# Changes to an antibody Fv against a reactive intermediate/imine deaminase

The target was a reactive intermediate/imine deaminase from Gammaproteobacteria.

Target sequence: MELVQGFSEQTHQVFKNIKAVVEAAGGNMDQLVKLNIFVMDLANFATLNEIMAEYFTQPYPARAAVQVAGLPKGAEVEIEAILDLSS

Starting Fv, numbered sequentially along each chain: VH: QVQLVQSGAEVKKPGASVKLSCKASGYTFTEYFINWVRQAPGQGLEWIGRILAHDGYTSYAQKFQGRATLTADESTSTAYMELSSLRSEDTAVYFCARLDTDPGVLYFDYWGQGTLVTVSS VL: DIQMTQSPSSLSASVGDRVTITCRASQSVRNLLNWYQQKPGKAPKLLIYAASTLQSGVPSRFSGSGSGTDFTLTISSLQPEDFATYYCQQYRGGLSTFGQGTKVEIK

Modelled complex:
């Protein structure tokens, strides 16, 4: 049985995973141009924005955020990112 | 349009507790942190802590951990700060302030008018 | 908790002077540093956020610079209405700390 991480811990892990994938592709977080954010509860959006400040500097990538009916494996958040490696 | 309206001045004796209120209007209360900041006479600003109204998620300055308690009531859009074991050093104006996190900025965009708490024997 | 140290604690200057206030953090706050102005009997007012971004409606004579641990607020030409106390504030990791404040007096 795995421990279920809270929203803050899951959000940090999502951004760490994105950072690792971006760096493996030869980029950096400043080259992200879009985030699609899926949350179980939009009331957590303020906490998500607070956490984003640890991983991004202005200007931030464009964002879309929606509340969803469910996420796999009981997740509270998922984020898809679009990386632009040009120049 | 956004307003934070705070409760009236309080006079307390050392050892007592005080519970201050901050009523929010003009925005969706559950989507924002409310922060509490105090200012003793002639002194600087001192951050106490913050609360997310939706789930009661809190953080406190180390100095206030164990003495300050932040709560929120979604049904009345009101945040509360309780400070226990009051001392004369706790005499201050207490402010509530809303944290603006849109688009990833972190500053207090709206402030209440402040509540004076006087602790004296 | 991250400590914020402002310098100077007070200053007097004439209308038209350039004024510089510094703020030092005990550890990196990245660019998560704000500047507020407070006049007597009033709540603080945001001037600058994210170290250098000027808030809407704030006069362009205010500017901010720095990152990491060392930050500066500059008033390029002091005006009579700039008599106030100025505070830096960090907000990193869900915790905040203010500097002690800098009182600016107009001669």
């Amino acid at each position: 049985m795995e421990l279920v991480q809270g929203f803050s811990e899951q959000t940090h892990q999502v951004f760490k995973n994105i950072k690792a994938v971006v760096e493996a592709a030869g980029g950096n977080m400043d080259q992200l141009v879009k985030l699609n954010i899926f949350v179980m509860d939009l009331a957590n959006f303020a906490t998500l924005n607070e956490i984003m400040a640890e991983y991004f500097t202005q200007p931030y990538p464009a964002r879309a955020a929606v509340q969803v009916a469910g996420l796999p494996k009981g997740a509270e958040v998922e984020i898809e990112a679009i990386l632009d490696l040009s120049s | 349009q956004v307003q934070l309206v705070q409760s009236g001045a309080e006079v307390k004796k050392p050892g007592a507790s005080v519970k201050l209120s901050c009523k929010a209007s003009g925005y969706t209360f559950t989507e924002y942190f409310i922060n509490w900041v105090r200012q003793a006479p002639g002194q600087g600003l001192e951050w106490i802590g913050r609360i997310l109204a939706h789930d009661g998620y809190t953080s406190y300055a180390q100095k206030f951990q164990g003495r300050a308690t932040l709560t929120a009531d979604e049904s009345t859009s009101t945040a509360y700060m309780e400070l226990s074991s009051l001392r004369s050093e706790d005499t201050a104006v207490y402010f509530c302030a809303r944290l603006d996190t849109d688009p990833g900025v972190l500053y207090f965009d709206y402030w209440g008018q402040g509540t004076l708490v006087t602790v004296s024997s | 908790d991250i400590q914020m140290t402002q310098s100077p604690s007070s200053l007097s200057a004439s209308v038209g002077d350039r004024v510089t206030i510094t703020c030092r953090a005990s550890q990196s706050v990245r660019n998560l540093l704000n500047w507020y102005q407070q006049k007597p009997g009033k709540a603080p007012k945001l001037l600058i956020y994210a170290a250098s971004t000027l808030q809407s409606g704030v006069p362009s004579r205010f500017s901010g610079s720095g990152s990491g641990t060392d930050f500066t607020l500059t008033i390029s030409s002091l005006q009579p209405e700039d008599f106030a106390t100025y505070y830096c504030q960090q907000y990193r990791g869900g915790l905040s700390t203010f500097g002690q404040g800098t009182k600016v007096e107009i001669k």

All structures and shifts in binding were computed predictions, and none was checked by measurement.

## Trial 1: heavy G104->W + light G94->K

I'd call this pair a predicted loser against the parent, the best design so far and here the starting Fv. Heavy G104, in CDR-H3, had made a backbone hydrogen bond to target Y60, while light G94, in CDR-L3, had only grazed target E50. The variant could not be placed reliably on the target, so neither change could be singled out.

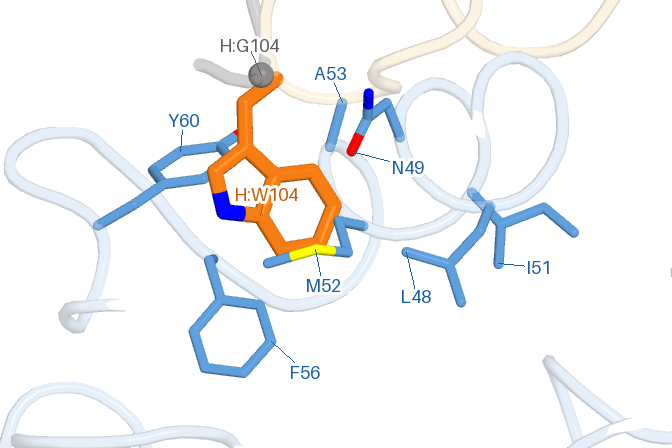
Heavy G104->W overlaid on the parent's pose near target M52, F56 and Y60, with the old side chain gray, the new one orange and target residues blue. Each close-up shows one of several predicted models, with close polar atoms joined by dashes; the text follows the consensus of the predictions, so the two can differ.

## Trial 2: heavy G104->W + light R30->K

Once these changes were made, the modelled interaction was undermined. Light R30, in CDR-L1, had hydrogen-bonded to the backbone of target A53 and F56. Lysine kept the charge, but no dependable structure showed whether it kept the bonds. Both losses so far shared the tryptophan, suggesting that it did not suit this parent.

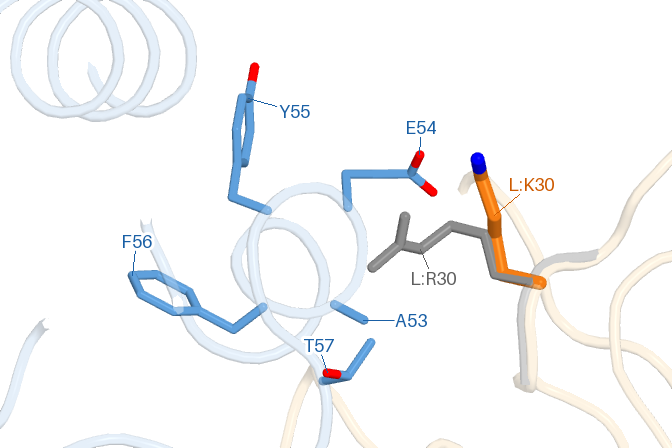
Light R30->K overlaid on the parent's pose beside target A53, E54 and F56.

## Trial 3: heavy Y57->S + heavy G104->F

Introduced into the parent, this pair produced a loss in predicted binding. Heavy Y57, in CDR-H2, had made only glancing contact with target S8 and T47. An aromatic residue at heavy 104 may have restricted a loop that relied on glycine's flexibility in this parent, but the new pose was too uncertain to tell.

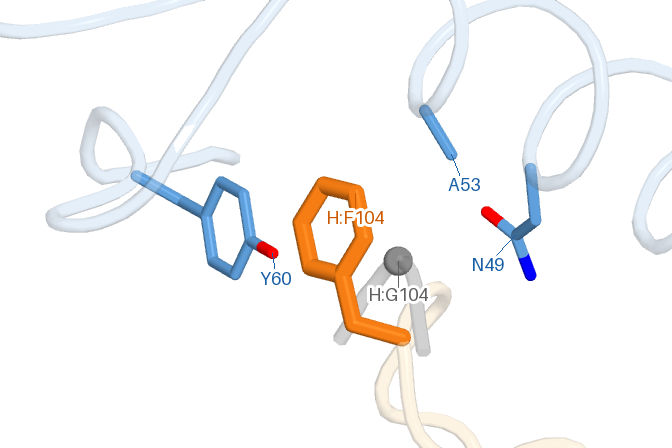
Heavy G104->F near target N49, A53 and Y60.

## Trial 4: heavy L52->F + heavy T101->F

Relative to the parent, these changes made the predicted interaction weaker. Heavy L52 had brushed target A43, A46 and T47, and heavy T101 had brushed target A46 and N49. Two added rings may have crowded this helix, although no trustworthy pose emerged to confirm it.

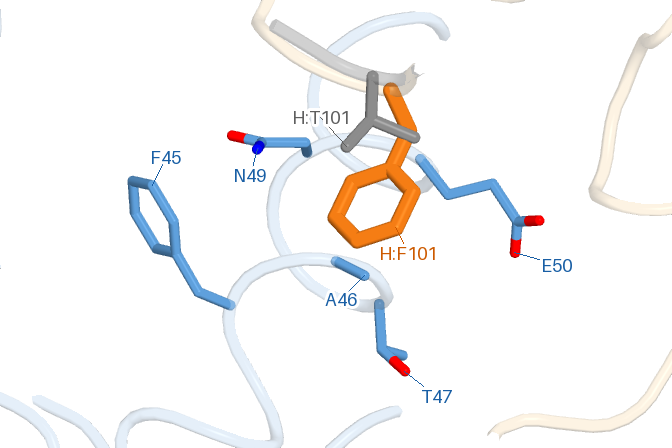
Heavy T101->F superimposed on the parent's pose near target A46, N49 and E50.

## Trial 5: light Y91->F + light R92->T

I'd count this pair a loser for predicted binding. Light Y91 had hydrogen-bonded to target E50, and light R92 had formed a salt bridge with target E54. The changes removed both the hydroxyl and the positive charge. The variant's placement was unresolved, but losing partners for two carboxylates at once was a plausible cause.

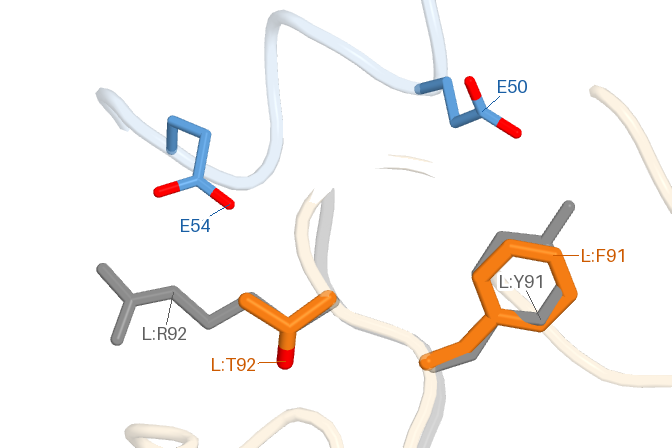
Light Y91->F + light R92->T overlaid on the parent's pose beside target E50 and E54.

## Trial 6: heavy D102->T + light L95->I

With these changes in place, predicted binding suffered, and the starting Fv remained the parent. Neither original residue had touched the target consistently, and the variant had no reliable pose, so contacts did not explain the loss.

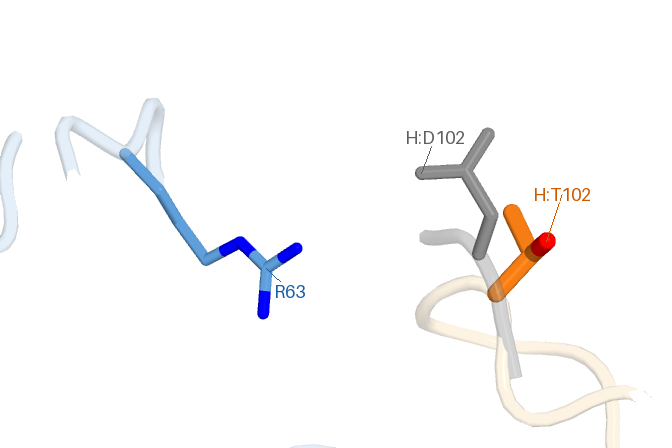
Heavy D102->T near target R63.

## Trial 7: light R30->K + light G93->K + light G94->K

Introduced into the parent, the three lysines produced a gain in predicted binding and were carried forward. Light K30 kept the hydrogen bonds to the backbone of target A53 and F56 and added one to that of E54. Light K93 packed against target E54 and bonded to it through the backbone, where glycine had hardly reached. Light K94 still only grazed target E50.

Elsewhere, heavy Y57 gained a hydrogen bond to target S8 and packing on T47, while heavy L106 lost its packing on target E50. Extra positive charge probably suited this acidic helix, though no single lysine could take the credit.

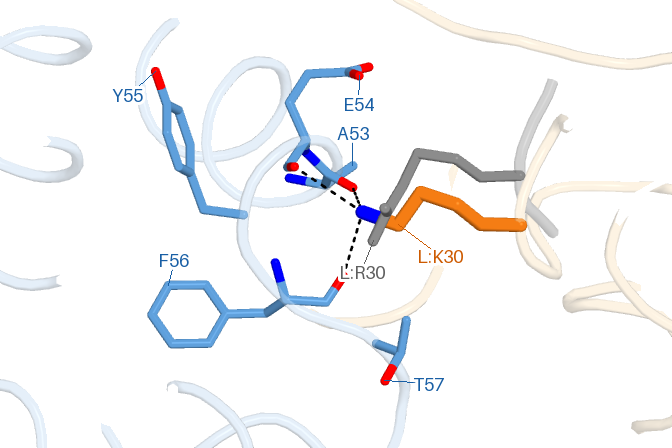
Light R30->K beside target A53, E54, F56 and T57.

## Trial 8: heavy D102->G + light R92->I

Relative to the parent, this pair made the modelled interaction stronger, and both changes were kept. Heavy G102 lightly touched target N49, where the aspartate had held no steady contact. Light I92 gave up arginine's salt bridge and packing with target E54, and light K93 lost its bond to the same residue.

These contacts did not account for the gain. Glycine may have freed CDR-H3, or removing a negative charge may have helped near an acidic surface.

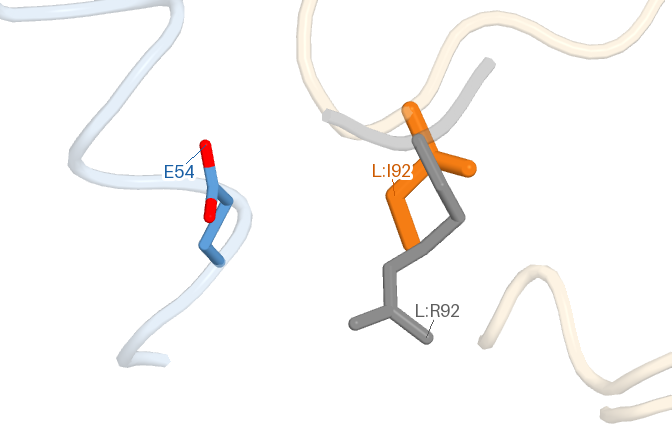
Light R92->I beside target E54.

## Trial 9: heavy F33->W + heavy H54->K + light Y91->H

I'd call this set a loser for predicted binding, by a wide margin. Heavy F33, in CDR-H1, had lain against target A46, T47 and E50. Heavy H54 had hydrogen-bonded to target D41, and light Y91 to target E50. Reshaping three working side chains probably spoiled the fit, but no credible pose showed which mattered most.

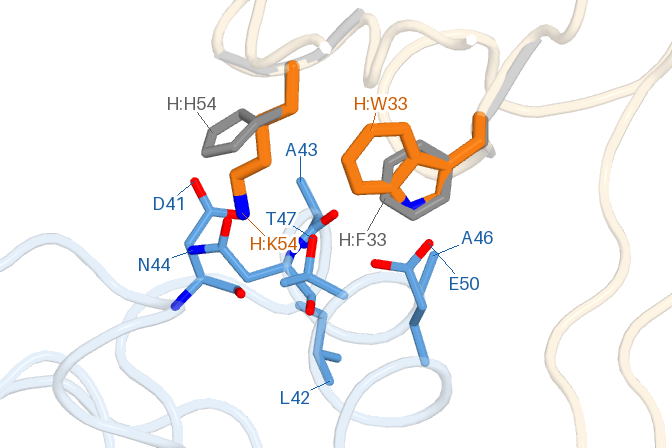
Heavy F33->W + heavy H54->K overlaid on the parent's pose near target D41, A43, A46, T47 and E50.

## Trial 10: heavy T30->G + heavy R50->Y + heavy Y57->R

Once these changes were made, the predicted interaction was severely undermined. Heavy T30 had scarcely met target A43, but heavy R50 had formed a salt bridge with target E50, and heavy Y57 had engaged target S8 and T47. Tyrosine could not replace that salt bridge, making heavy R50->Y a reasonable suspect, though the new geometry was uncertain.

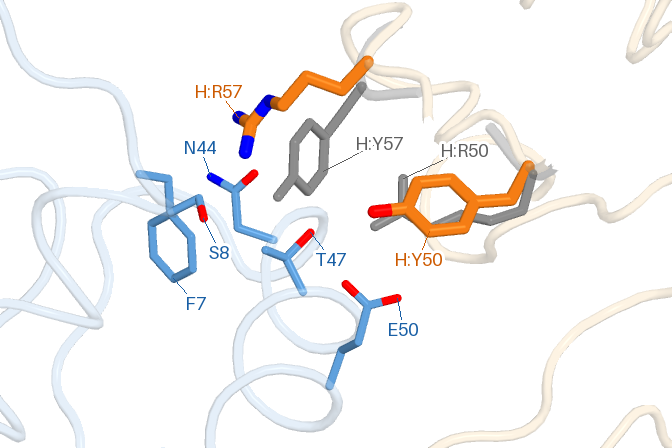
Heavy Y57->R + heavy R50->Y superimposed on the parent's pose near target S8, T47 and E50.

## Trial 11: heavy Y57->S + heavy T101->A + heavy G104->W

Introduced into the parent, this set produced a gain in computed binding and was carried forward. Heavy G104 had by now only skimmed target Q58 and Y60, whereas tryptophan packed against target M52, F56, Y60 and P61, a hydrophobic patch suited to a broad ring. Heavy A101 kept threonine's packing on target A46 and bonded to N49 through the backbone. Heavy S57 let go of target S8 and T47.

Heavy L106 and light K94 now packed on target E50, and light N31 bonded to target Y60, while heavy P103 lost its contacts with target Q58 and Y60. The same tryptophan had appeared in the losses of trials 1 and 2, so its value seemed to depend on context. Perhaps the smaller residues at heavy 101 and 102 let the loop position it.

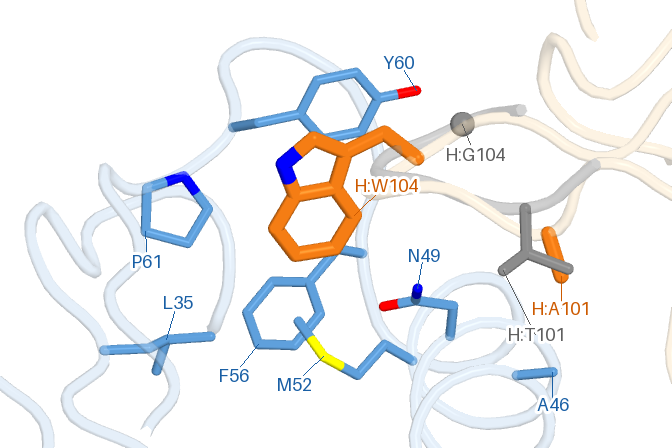
Heavy G104->W + heavy T101->A with target A46, N49, M52, F56, Y60 and P61.

## Trial 12: heavy F33->V + heavy L52->F

Compared with the parent, this pair made the predicted interaction weaker. Heavy V33 barely reached target A46 and E50, giving up phenylalanine's packing along the helix. Heavy F52 turned leucine's faint contacts into packing on target N44 and T47. Heavy L99 also gained contact with target E50, and light K94 bonded to target S8 and T47. These additions apparently could not replace the ring at heavy 33, although heavy F52, also present in trial 4, may itself have hurt.

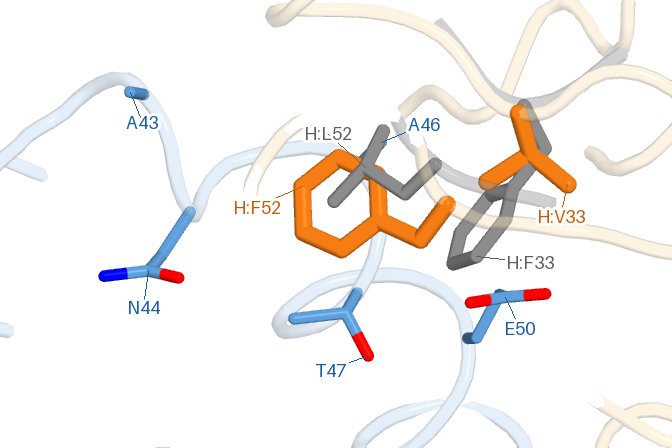
Heavy L52->F + heavy F33->V near target N44, A46, T47 and E50.

## Trial 13: heavy P103->W + light L95->Q

I'd call this pair a winner for predicted binding, and it became part of the parent. Heavy P103 had packed only on target R63. Tryptophan kept that contact and reached target I37, F45, M52 and A65, covering a largely nonpolar surface beside the patch held by heavy W104. Light 95 made no steady contact before or after, so the tryptophan was the likelier contributor, though it was not tested alone.

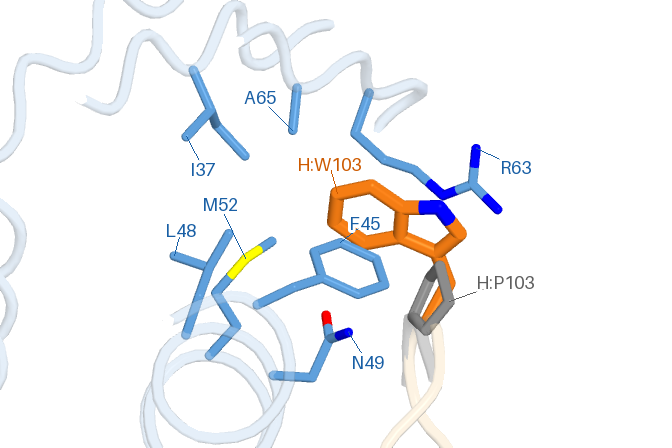
Heavy P103->W among target I37, F45, M52, R63 and A65.

## Trial 14: heavy E31->F + heavy R50->K + heavy H54->Y

Once this set was in place, the modelled interaction was weakened. Heavy F31 packed on target A43, where glutamate had only brushed A46. Heavy K50 kept the salt bridge to target E50. Heavy Y54 retained histidine's contact with target A43, added packing on D41 and N44, and bonded to D41.

Meanwhile, heavy A101 lost target A46 and N49, with backbone bonding to N49 passing to heavy G102, W104 and V105. Light K94 also lost its packing on target E50. This rearrangement may have outweighed the local gains, but the contacts gave no clear cause.

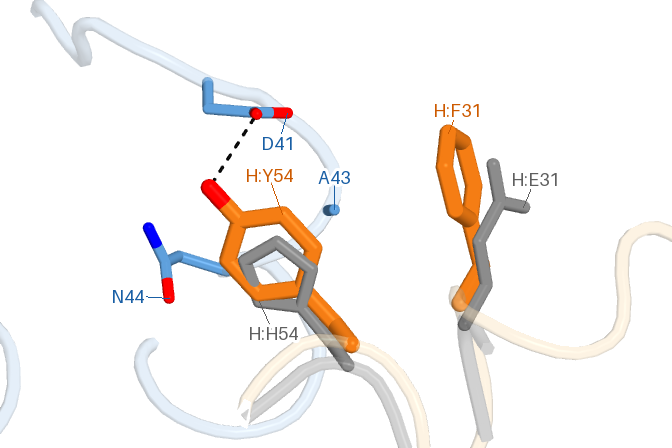
Heavy H54->Y + heavy E31->F beside target D41, A43 and N44.

## Trial 15: heavy A101->G + light Y91->N

Introduced into the parent, this pair produced a large loss in predicted binding. Heavy G101 lost alanine's hold on target A46 and N49, and the shorter light N91 lost tyrosine's hydrogen bond and packing with target E50. Backbone bonds to target N49 shifted along CDR-H3 as in trial 14. Heavy F33 no longer packed on target T47 and E50, nor light K94 on E50, suggesting that the contacts along this helix supported one another.

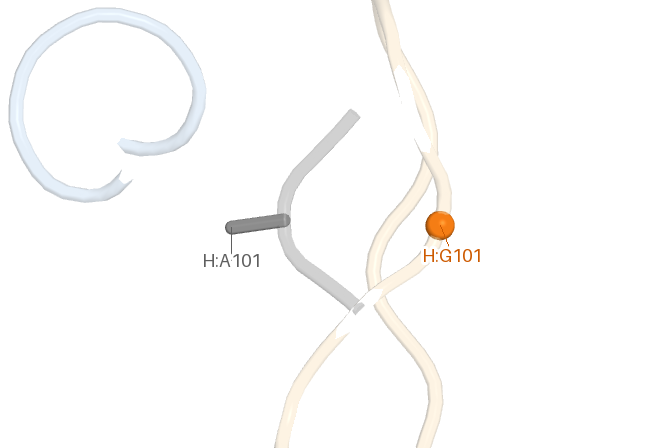
Heavy A101->G with the parent laid onto the new pose and no target residue near enough to draw.

## Trial 16: heavy E31->R + heavy F33->W + heavy W104->G

Relative to the parent, these changes made the predicted interaction far weaker. Heavy E31 had been marginal, but glycine at heavy 104 removed the ring that had covered target M52, F56, Y60 and P61. Heavy W33, also present in trial 9, may have been too bulky against the helix. Without a dependable pose, these explanations stayed tentative.

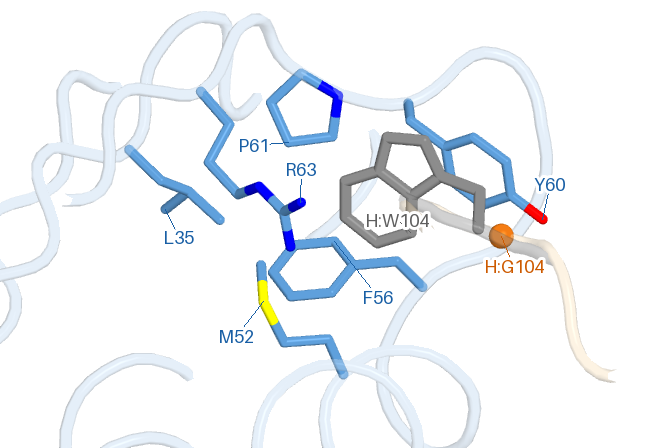
Heavy W104->G near target M52, F56, Y60 and P61.

## Trial 17: heavy W103->P + heavy W104->I + light K30->Y

I'd judge this set a major loser for predicted binding. It removed both tryptophans from the hydrophobic surface, along with the amine that had bonded to the backbone of target A53, E54 and F56. The variant could not be placed with confidence, plausibly because several anchors went at once.

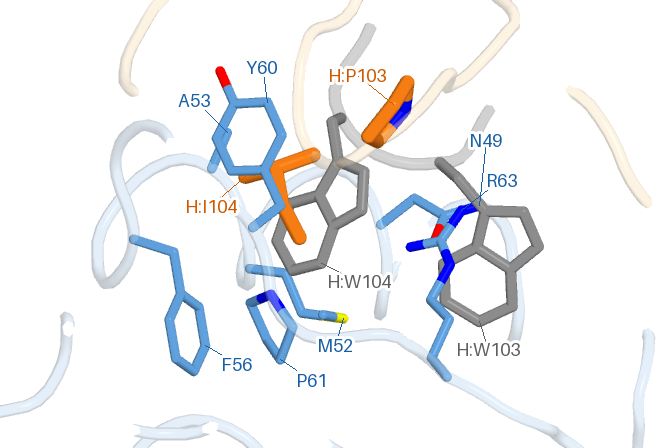
Heavy W104->I + heavy W103->P near target M52, F56, Y60, P61 and R63.

## Trial 18: heavy W104->A + light K94->N

Once these changes were made, computed binding fell sharply, and the parent was retained. Light N94 still packed on target E50, though without lysine's charge. Heavy A104 kept only target Y60 from the tryptophan's patch. Heavy W103 shifted toward target F56, Y60 and P61, leaving I37, F45 and A65. One tryptophan apparently could not cover both patches.

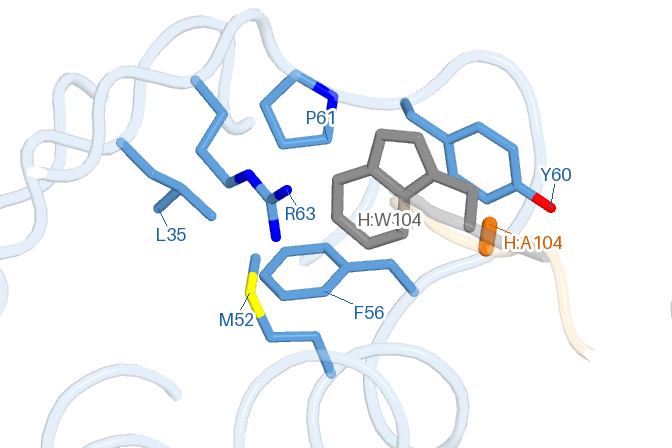
Heavy W104->A near target M52, F56, Y60 and P61.

## The final design and what the target wanted

The best design came from trial 13 and was predicted to bind far better than the start, with a confidently modelled interface. It carried heavy Y57->S + T101->A + D102->G + P103->W + G104->W and light R30->K + R92->I + G93->K + G94->K + L95->Q.

Final sequence: VH: QVQLVQSGAEVKKPGASVKLSCKASGYTFTEYFINWVRQAPGQGLEWIGRILAHDGSTSYAQKFQGRATLTADESTSTAYMELSSLRSEDTAVYFCARLDAGWWVLYFDYWGQGTLVTVSS VL: DIQMTQSPSSLSASVGDRVTITCRASQSVKNLLNWYQQKPGKAPKLLIYAASTLQSGVPSRFSGSGSGTDFTLTISSLQPEDFATYYCQQYIKKQSTFGQGTKVEIK

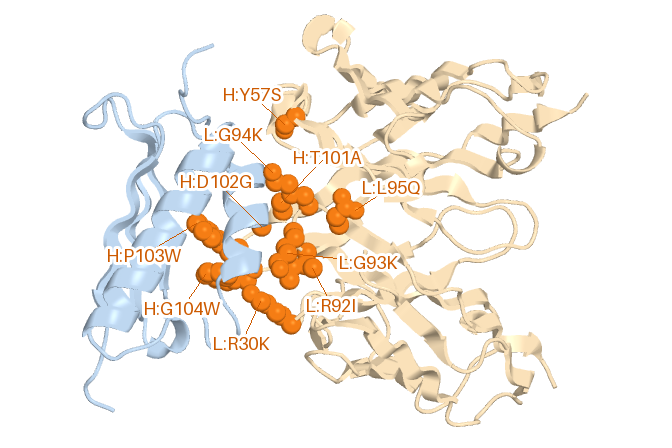
The whole final complex, with the target pale blue, the binder pale orange and side chains that differ from the start as orange spheres.

The predictions favored tryptophans at heavy 103 and 104, one covering target I37, F45 and A65, the other F56, Y60 and P61, and both meeting M52. These succeeded alongside small residues at heavy 101 and 102, whereas variants with an aromatic residue at heavy 104 lost in the starting loop.

Around target E50, they favored phenylalanine at heavy 33 for packing, arginine at heavy 50 for the salt bridge, and tyrosine at light 91 for its reach and hydroxyl, with heavy A101 against target A46 and N49. Lysines at light 30, 93 and 94 together suited the acidic helix and the backbone at its end. The light R92 salt bridge and the heavy Y57 contacts could be given up.

The predictions argued against shrinking heavy W104, replacing heavy F33, heavy R50 or light Y91, and putting phenylalanine at heavy 52. Every trial combined changes, so these preferences remained inferences about residues in context.